# Substitutions in a minibinder against PaaJ

The target is phenylacetate-CoA oxygenase subunit PaaJ from the Bacteroidota/Chlorobiota group.

Target sequence: MKPTPATSRDVYTWLEAVKDPEIPVLSLVDLGVITDVVVENTTVDIEMTPTFVGCPALDIMKQEITETLLQRGMTEVRIVVNFRDPWSSDKISEKGRRALKEFGLAPPLPAKVFTDLEVLEHVSCPRCEGTNTTLKNVFGPTLCRSIHYCFDCQESFEQFKPL

Starting binder sequence: SYERQYLVREILPLLKILLHAAKRDGYKKLEKNVKKLIKIFEENEGKDSKEQIEMFKKLYEKNKKVMNKYGFEKFIKMLN

Predicted structure:
Amino acid sequence: MKPTPATSRDVYTWLEAVKDPEIPVLSLVDLGVITDVVVENTTVDIEMTPTFVGCPALDIMKQEITETLLQRGMTEVRIVVNFRDPWSSDKISEKGRRALKEFGLAPPLPAKVFTDLEVLEHVSCPRCEGTNTTLKNVFGPTLCRSIHYCFDCQESFEQFKPL
Amino acid sequence: SYERQYLVREILPLLKILLHAAKRDGYKKLEKNVKKLIKIFEENEGKDSKEQIEMFKKLYEKNKKVMNKYGFEKFIKMLN
């Protein structure tokens, strides 16, 4: 007895379990790197676009996608990387932005709204949402993060920069 | 390759962030060199990826100690 064939919706749901290697609260679906899913019986074709943090994470993401979908009964997983339509932080879903904030990581500001990096100096605190904050380090644990301090909460926090 | 071309599109935004960091932290040599490179990149958008990578690598070699403190060593390796 064969189960009902998987749909693209099923694959998107399953991929919610696959997390960004550097931001574990954020699924690849919520990150916005999965740009297309086509399912034909037990073969799935996935198109994705890489984020700024690049090449080693991309291979890990591909491996985790493949392993997850094979465990769900897919027999062939084909992943194509699309470089024509680059990822931007605006592709992070609203659910993803809430997850970042709840994790204590300030979500990225829309890069297109501000071209002046002065916006990094007083980022909203993910805990209290106040702007009584200061930039401590422009580059944090990675090039994509900055380190900030909230004077009201008396705690440091990181922001995911818009790159 | 395709991956290299994608990384090149991130160089100009990185330079702008690096300029901000150099200003804040008082690295005047780096600040000056980054300002020059930003101007070149903005005047030549769509320029050959190989040339842009080599110019960034030259910036890195001239300012290696400071840029390593910022974490650029991993990024430079990805450009190779």

All structures here are computed, and every statement about binding rests on a prediction of the interface rather than a measurement.

## Trial 1: Phe72His/Phe75Asn

In the Phe72His/Phe75Asn variant, the predicted interaction is greatly weakened relative to the starting design, the first parent. Both phenylalanines lie in binder helix 4 against target Leu143, with Phe72 also meeting target Phe139 and Phe75 target Phe52. The variant has no reliable bound model. Polar side chains probably suit this hydrophobic patch poorly, though the two effects cannot be separated. The parent is kept.

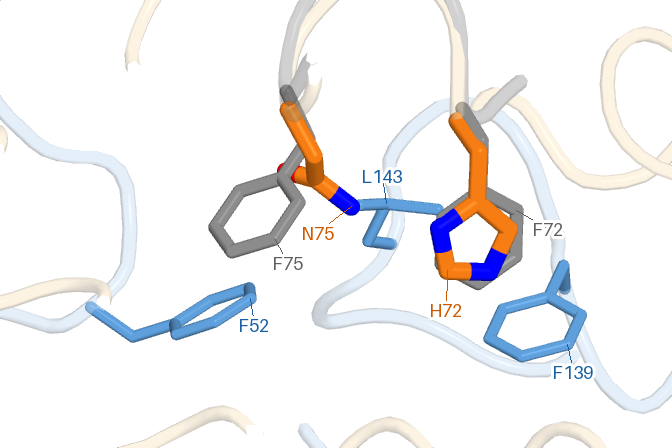
Phe72His/Phe75Asn laid onto the parent's pose, with old side chains in gray, new ones in orange, and target Phe52, Phe139 and Leu143 in blue. These views use one predicted model apiece and draw its polar contacts as dashes; a bond that most other predictions lack is treated as absent in the text.

## Trial 2: Pro13Glu/Leu14Glu

The Pro13Glu/Leu14Glu variant's predicted binding falls far below the parent's. In binder helix 1, Leu14 rests against target Leu163, which Pro13 only grazes. The variant cannot be placed with confidence, plausibly because two carboxylates are costly to strip of water beside a nonpolar surface. Neither is retained.

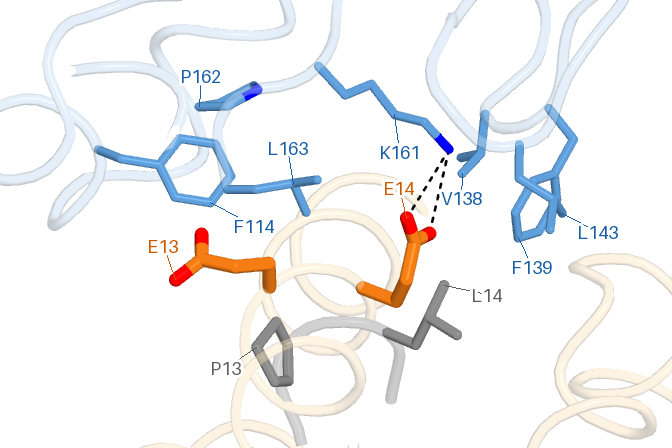
Pro13Glu/Leu14Glu, with target residues including Phe114, Phe139 and Leu163.

## Trial 3: Ala21Leu

When Ala21Leu is introduced into the parent, predicted binding improves greatly. The alanine, in helix 1, contacts target Val138 and Phe139, whereas the leucine meets Leu135 on a target strand. The larger aliphatic group may fill space that a methyl leaves empty. The gain comes despite binder Tyr6 losing its packing with target Pro50, and binder Phe75 with target Leu143. This variant becomes the parent.

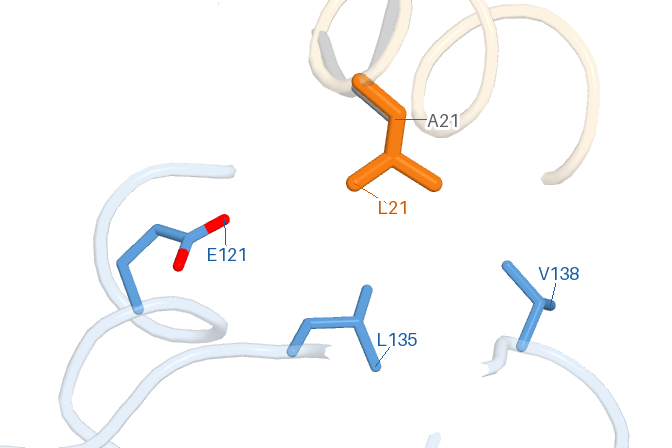
Ala21Leu, with the old binder laid onto the new pose beside target Glu121, Leu135 and Val138.

## Trial 4: Leu14Tyr

In the Leu14Tyr variant, the modelled interaction is weakened. Binder Leu14 lies against target Phe139 and Leu163. Tyrosine keeps Phe139 and reaches target Val138 and Lys161, but gives up Leu163, as does binder Ile17. The long, flat ring seems to fit less well than a branched chain, so leucine stays.

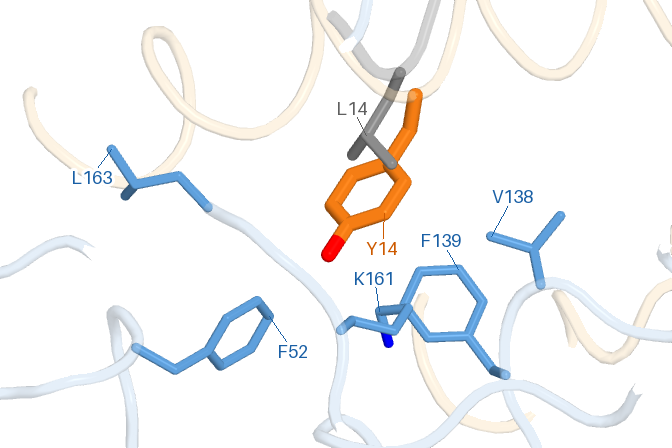
Leu14Tyr, with target Phe52, Val138, Phe139, Lys161 and Leu163.

## Trial 5: Tyr6Gln/Lys74Gln

The Tyr6Gln/Lys74Gln variant's computed binding parallels the parent's. In helix 1, Gln6 preserves the tyrosine's contacts with target Val53 and Pro86 but loses Phe83. In helix 4, Gln74 hydrogen-bonds to the target backbone at Gly140, where lysine uses Pro141, and adds packing with Thr142 and Leu143. Losses and gains may cancel, or each may be minor. The parent is unchanged.

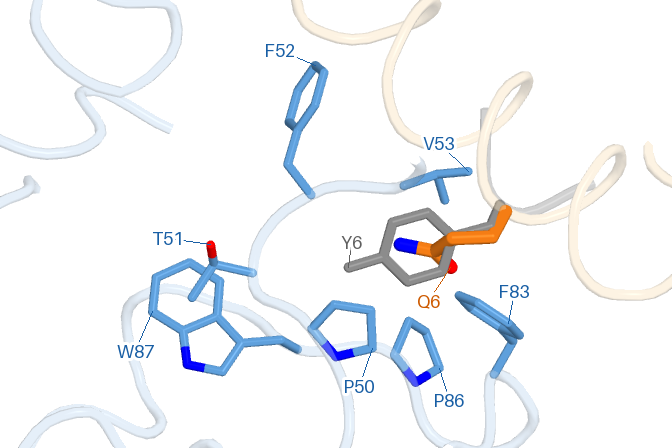
Tyr6Gln, with target residues including Val53, Phe83 and Pro86.

## Trial 6: Glu3His/Leu21Tyr

When Glu3His/Leu21Tyr is introduced, predicted binding declines sharply. In the parent's helix 1, Glu3 touches target Phe83 and Leu21 touches target Leu135. No dependable model shows the new contacts. Tyrosine may be too bulky or polar for the site that favors leucine, although the histidine could also contribute. Both are discarded.

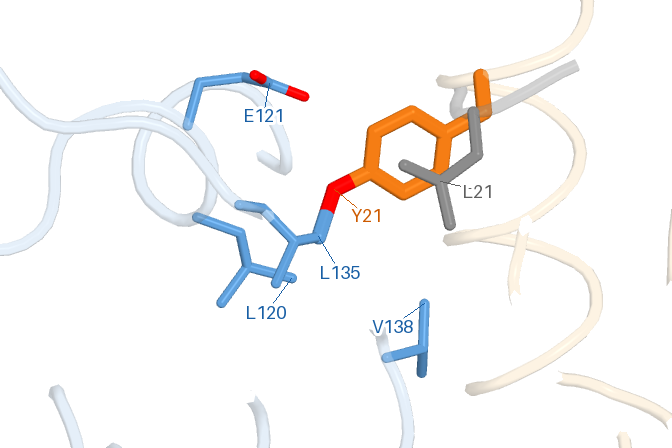
Leu21Tyr, with target Leu120, Glu121, Leu135 and Val138.

## Trial 7: Gly71Phe/Phe72Tyr

In the Gly71Phe/Phe72Tyr variant, the computed interaction is much weaker. Gly71, in the binder loop before helix 4, skims target Asn137 and Phe139, while binder Phe72 sits against Val138 and Phe139. The variant's placement is uncertain. A large side chain could distort the loop, or the added hydroxyl could be buried without a partner. The parent stands.

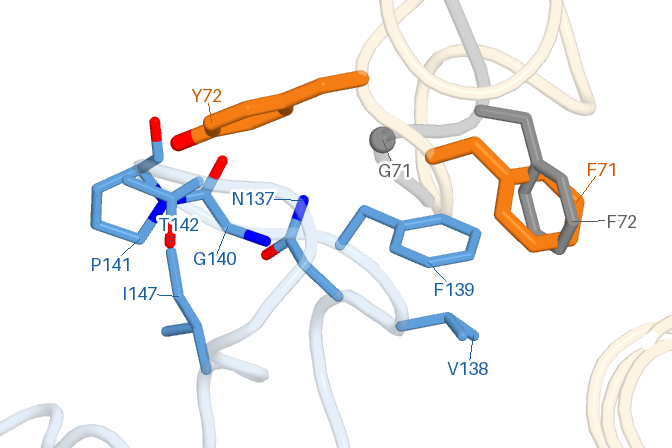
Gly71Phe/Phe72Tyr laid onto the parent's pose, with target residues including Asn137, Val138 and Phe139.

## Trial 8: Arg24Met

The Arg24Met variant is predicted to underperform the parent by a wide margin. Arg24, in helix 1, forms a salt bridge with target Glu121 and hydrogen bonds to target Thr134 and the Leu135 backbone. Methionine is also long and flexible, but has no charge or side-chain donors, and the variant finds no convincing bound position. The guanidinium group therefore appears to be what matters, and arginine stays.

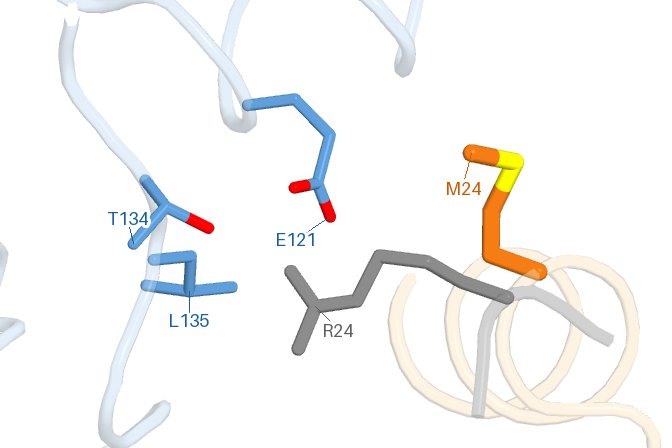
Arg24Met, with target Glu121, Thr134 and Leu135.

## Trial 9: Gly71Arg

When Gly71Arg is introduced, modelled binding declines steeply. Like glycine, arginine only brushes target Asn137 and Phe139. Elsewhere, binder Leu14 and Ile17 lose target Leu163 and binder Tyr2 loses target Arg84, while binder Tyr6 and Ile17 gain target Pro50 and Phe114, respectively. The local contacts do not explain the decline, but the loop may need a backbone shape that glycine adopts most easily. Glycine is kept.

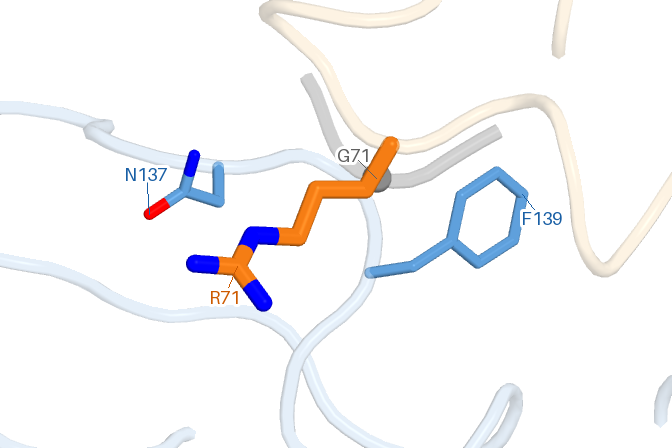
Gly71Arg, with target Asn137 and Phe139.

## Trial 10: Arg24Glu/Phe72Leu

In the Arg24Glu/Phe72Leu variant, the predicted interaction is severely weakened. No trustworthy complex emerges, but in the parent's geometry glutamate would replace the salt bridge to target Glu121 with repulsion. Leucine would also remove the aromatic face presented to target Val138 and Phe139. Given trial 8, losing the arginine could suffice, so the cost of Phe72Leu is unknown. Neither is carried forward.

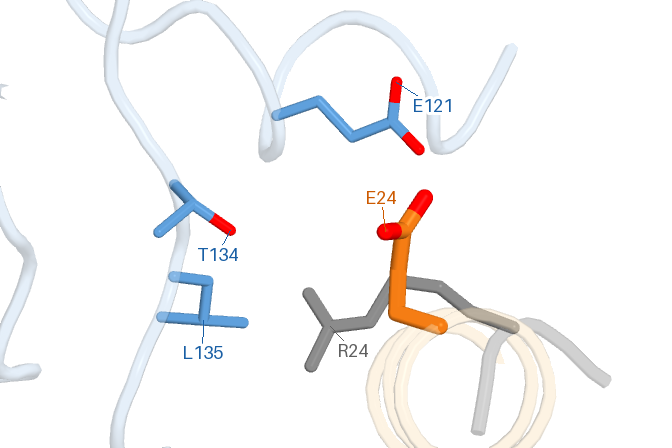
Arg24Glu, with target Glu121, Thr134 and Leu135.

## Trial 11: Tyr6Ile/Met78Phe

The Tyr6Ile/Met78Phe variant's predicted binding roughly matches the parent's. Binder Ile6 holds target Val53 and Phe83 but loses Pro86. In helix 4, Phe78 keeps the methionine's contact with target Leu143 and adds Gly54. Nearby, binder Lys74 and Phe75 gain packing, while binder Tyr2 loses target Arg84. The rearrangement brings no net advantage, and the parent remains.

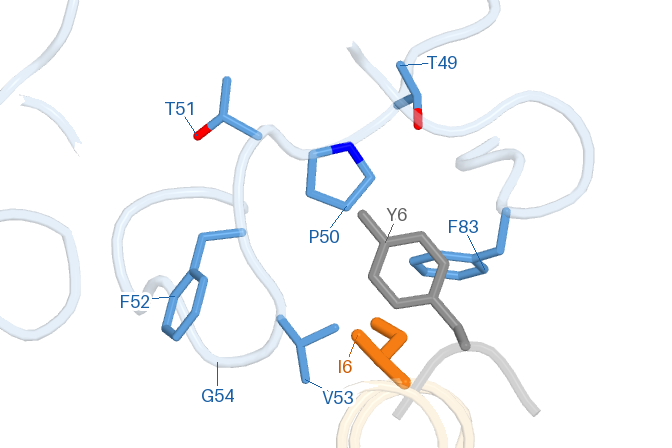
Tyr6Ile, with target residues including Pro50, Val53 and Phe83.

## Trial 12: Tyr2Asp/Pro13Ile

When Tyr2Asp/Pro13Ile is introduced, computed binding improves. At the start of helix 1, Asp2 forms a salt bridge with target Arg84, against which tyrosine merely rests. Binder Ile13 packs against target Phe114 and Leu163, where proline scarcely reaches the latter. Binder Tyr6 and His20 gain target Pro50 and Glu118, respectively, although binder Leu14 loses Leu163. Charge pairing, hydrophobic contact and removal of a proline from a helix may all help. The pair enters the parent.

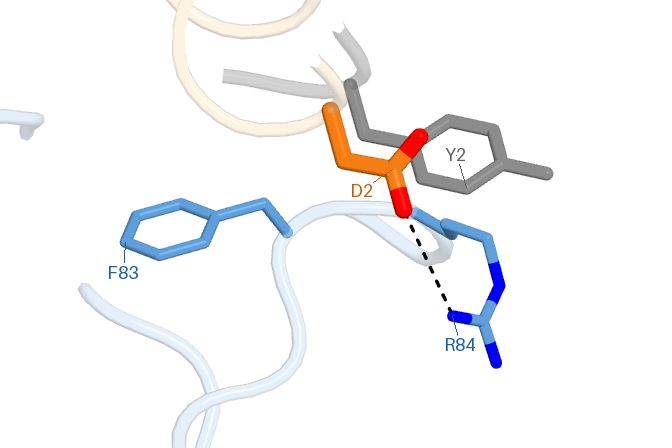
Tyr2Asp, with target Phe83 and Arg84.

## Trial 13: Glu3Lys

In the Glu3Lys variant, the modelled interaction is preserved. Lysine retains the glutamate's contact with target Phe83 and adds Val53, while binder Glu10 and Ile17 gain target Val53 and Leu117, respectively. Tolerance of a charge reversal suggests that position 3 engages the target through its methylene groups. The substitution is not adopted.

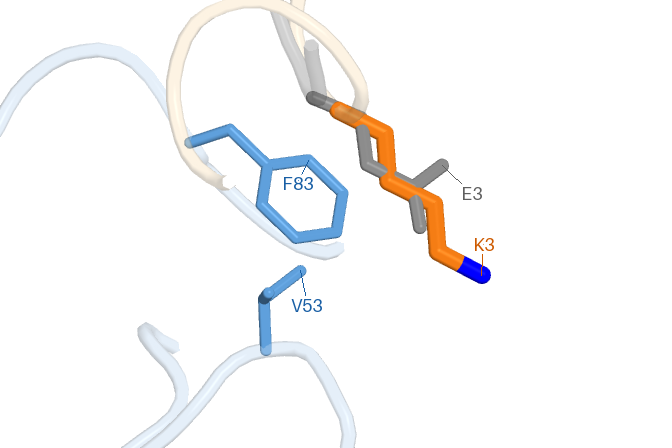
Glu3Lys, with target Val53 and Phe83.

## Trial 14: His20Tyr

The His20Tyr variant is predicted to underperform the parent. From binder helix 1, either ring lies against Leu117, Glu118 and Glu121 of a target helix and hydrogen-bonds to Glu121, so the direct contacts offer no explanation. However, binder Ile17 loses target Leu163, and binder Arg24 loses its packing against Glu121. The larger ring may disturb its neighbors' fit, and histidine is retained.

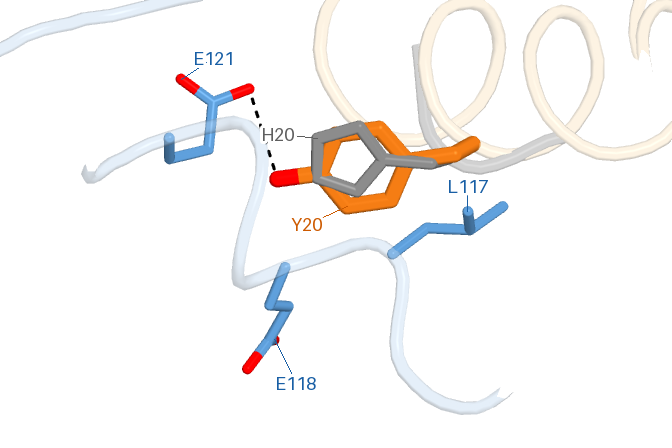
His20Tyr, with target Leu117, Glu118 and Glu121.

## Trial 15: Arg24Asp

When Arg24Asp is introduced, predicted binding drops sharply. The salt bridge and the hydrogen bonds to target Thr134 and Leu135 disappear, leaving a negative charge close to target Glu121. Binder Tyr70 also loses its backbone hydrogen bond with target Phe139. Repulsion probably contributes, but the neutral methionine of trial 8 suggests that losing the polar network is damaging in itself. The parent is kept.

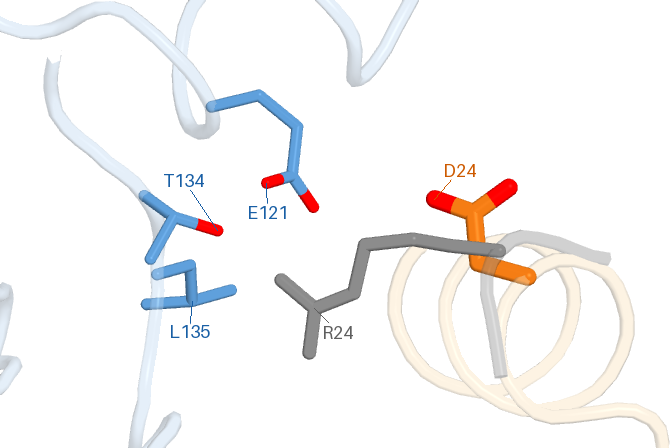
Arg24Asp, with target Glu121, Thr134 and Leu135.

## Trial 16: Tyr6Arg/Phe75Tyr

In the Tyr6Arg/Phe75Tyr variant, the predicted interaction is strengthened. Binder Arg6 keeps the tyrosine's packing with target Val53, Phe83 and Pro86 and its hydrogen bond to the Pro50 backbone. It gives up Pro50 packing and the Trp87 backbone bond, but gains a hydrogen bond to target Thr49. Binder Tyr75 keeps target Phe139 and exchanges Phe52 for Leu143.

Along helix 1, Glu10, Leu14 and Ile17 gain packing, while Ile13 loses target Leu163. Arginine's nonpolar stem and polar tip plausibly suit this mixed surface, though neither substitution can be credited alone. Both join the parent.

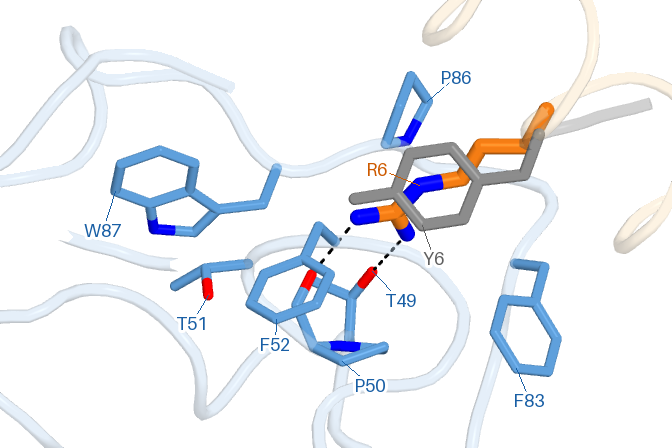
Tyr6Arg, with target residues including Thr49, Pro50, Phe83 and Pro86.

## Trial 17: Glu3Val/Tyr70Val

The Glu3Val/Tyr70Val variant's computed binding falls below the parent's. Binder Val3 keeps target Phe83 but loses Val53. In helix 3, Tyr70 makes backbone-to-backbone hydrogen bonds with target Val138 and Phe139, and valine retains only the first. Binder Met78 also loses target Phe52 and Val53. Valine's β-branch is unfavorable in helices and may shift the backbone at either site. Neither substitution is kept.

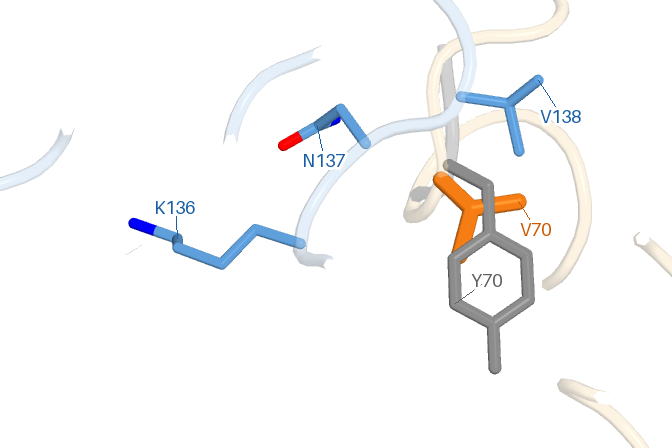
Tyr70Val, with target Lys136, Asn137 and Val138.

## The final design

The best design is that of trial 16, carrying Tyr2Asp/Tyr6Arg/Pro13Ile/Ala21Leu/Phe75Tyr. It is predicted to bind far better than the starting design, with a confidently modelled interface.

Final binder sequence: SDERQRLVREILILLKILLHLAKRDGYKKLEKNVKKLIKIFEENEGKDSKEQIEMFKKLYEKNKKVMNKYGFEKYIKMLN

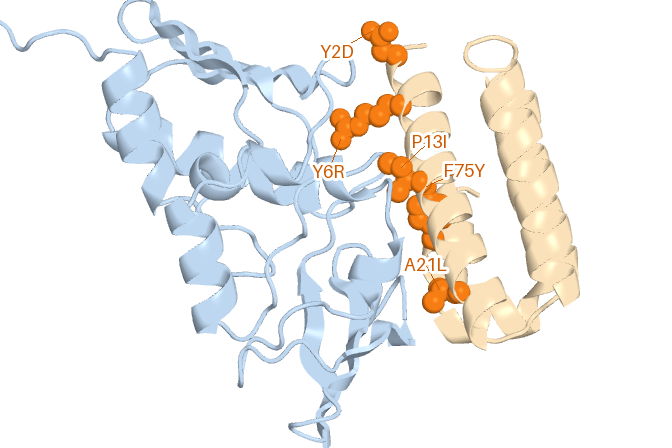
The final complex, with the target in pale blue, the binder in pale orange and side chains that differ from the start as orange spheres.

## What the target asks of a binder

The predictions favor a binder that covers the target's hydrophobic surface with helices 1 and 4 and adds well-placed polar contacts. The clearest preferences are for leucine at binder position 21, against target Leu135, and arginine at 24, engaging target Glu121, Thr134 and the Leu135 backbone. Single substitutions also support binder Leu14 and His20 over tyrosine, and Gly71 over arginine.

Paired substitutions give less certain support for an acid at position 2 facing target Arg84, arginine at the fairly tolerant position 6, and isoleucine at 13 against target Phe114. They also favor aromatic rings at 72 and 75, over target Val138, Phe139 and Leu143. Binder Glu10, Ile17 and Met78 extend the modelled packing, and the Tyr70 backbone bonds to the target's Val138–Phe139 loop.

The predictions argue against replacing binder Arg24 or Gly71, and suggest avoiding acids at 13 and 14, smaller polar residues at 72 and 75, and tyrosine at 14, 20 or 21, where more compact side chains appear to fit better.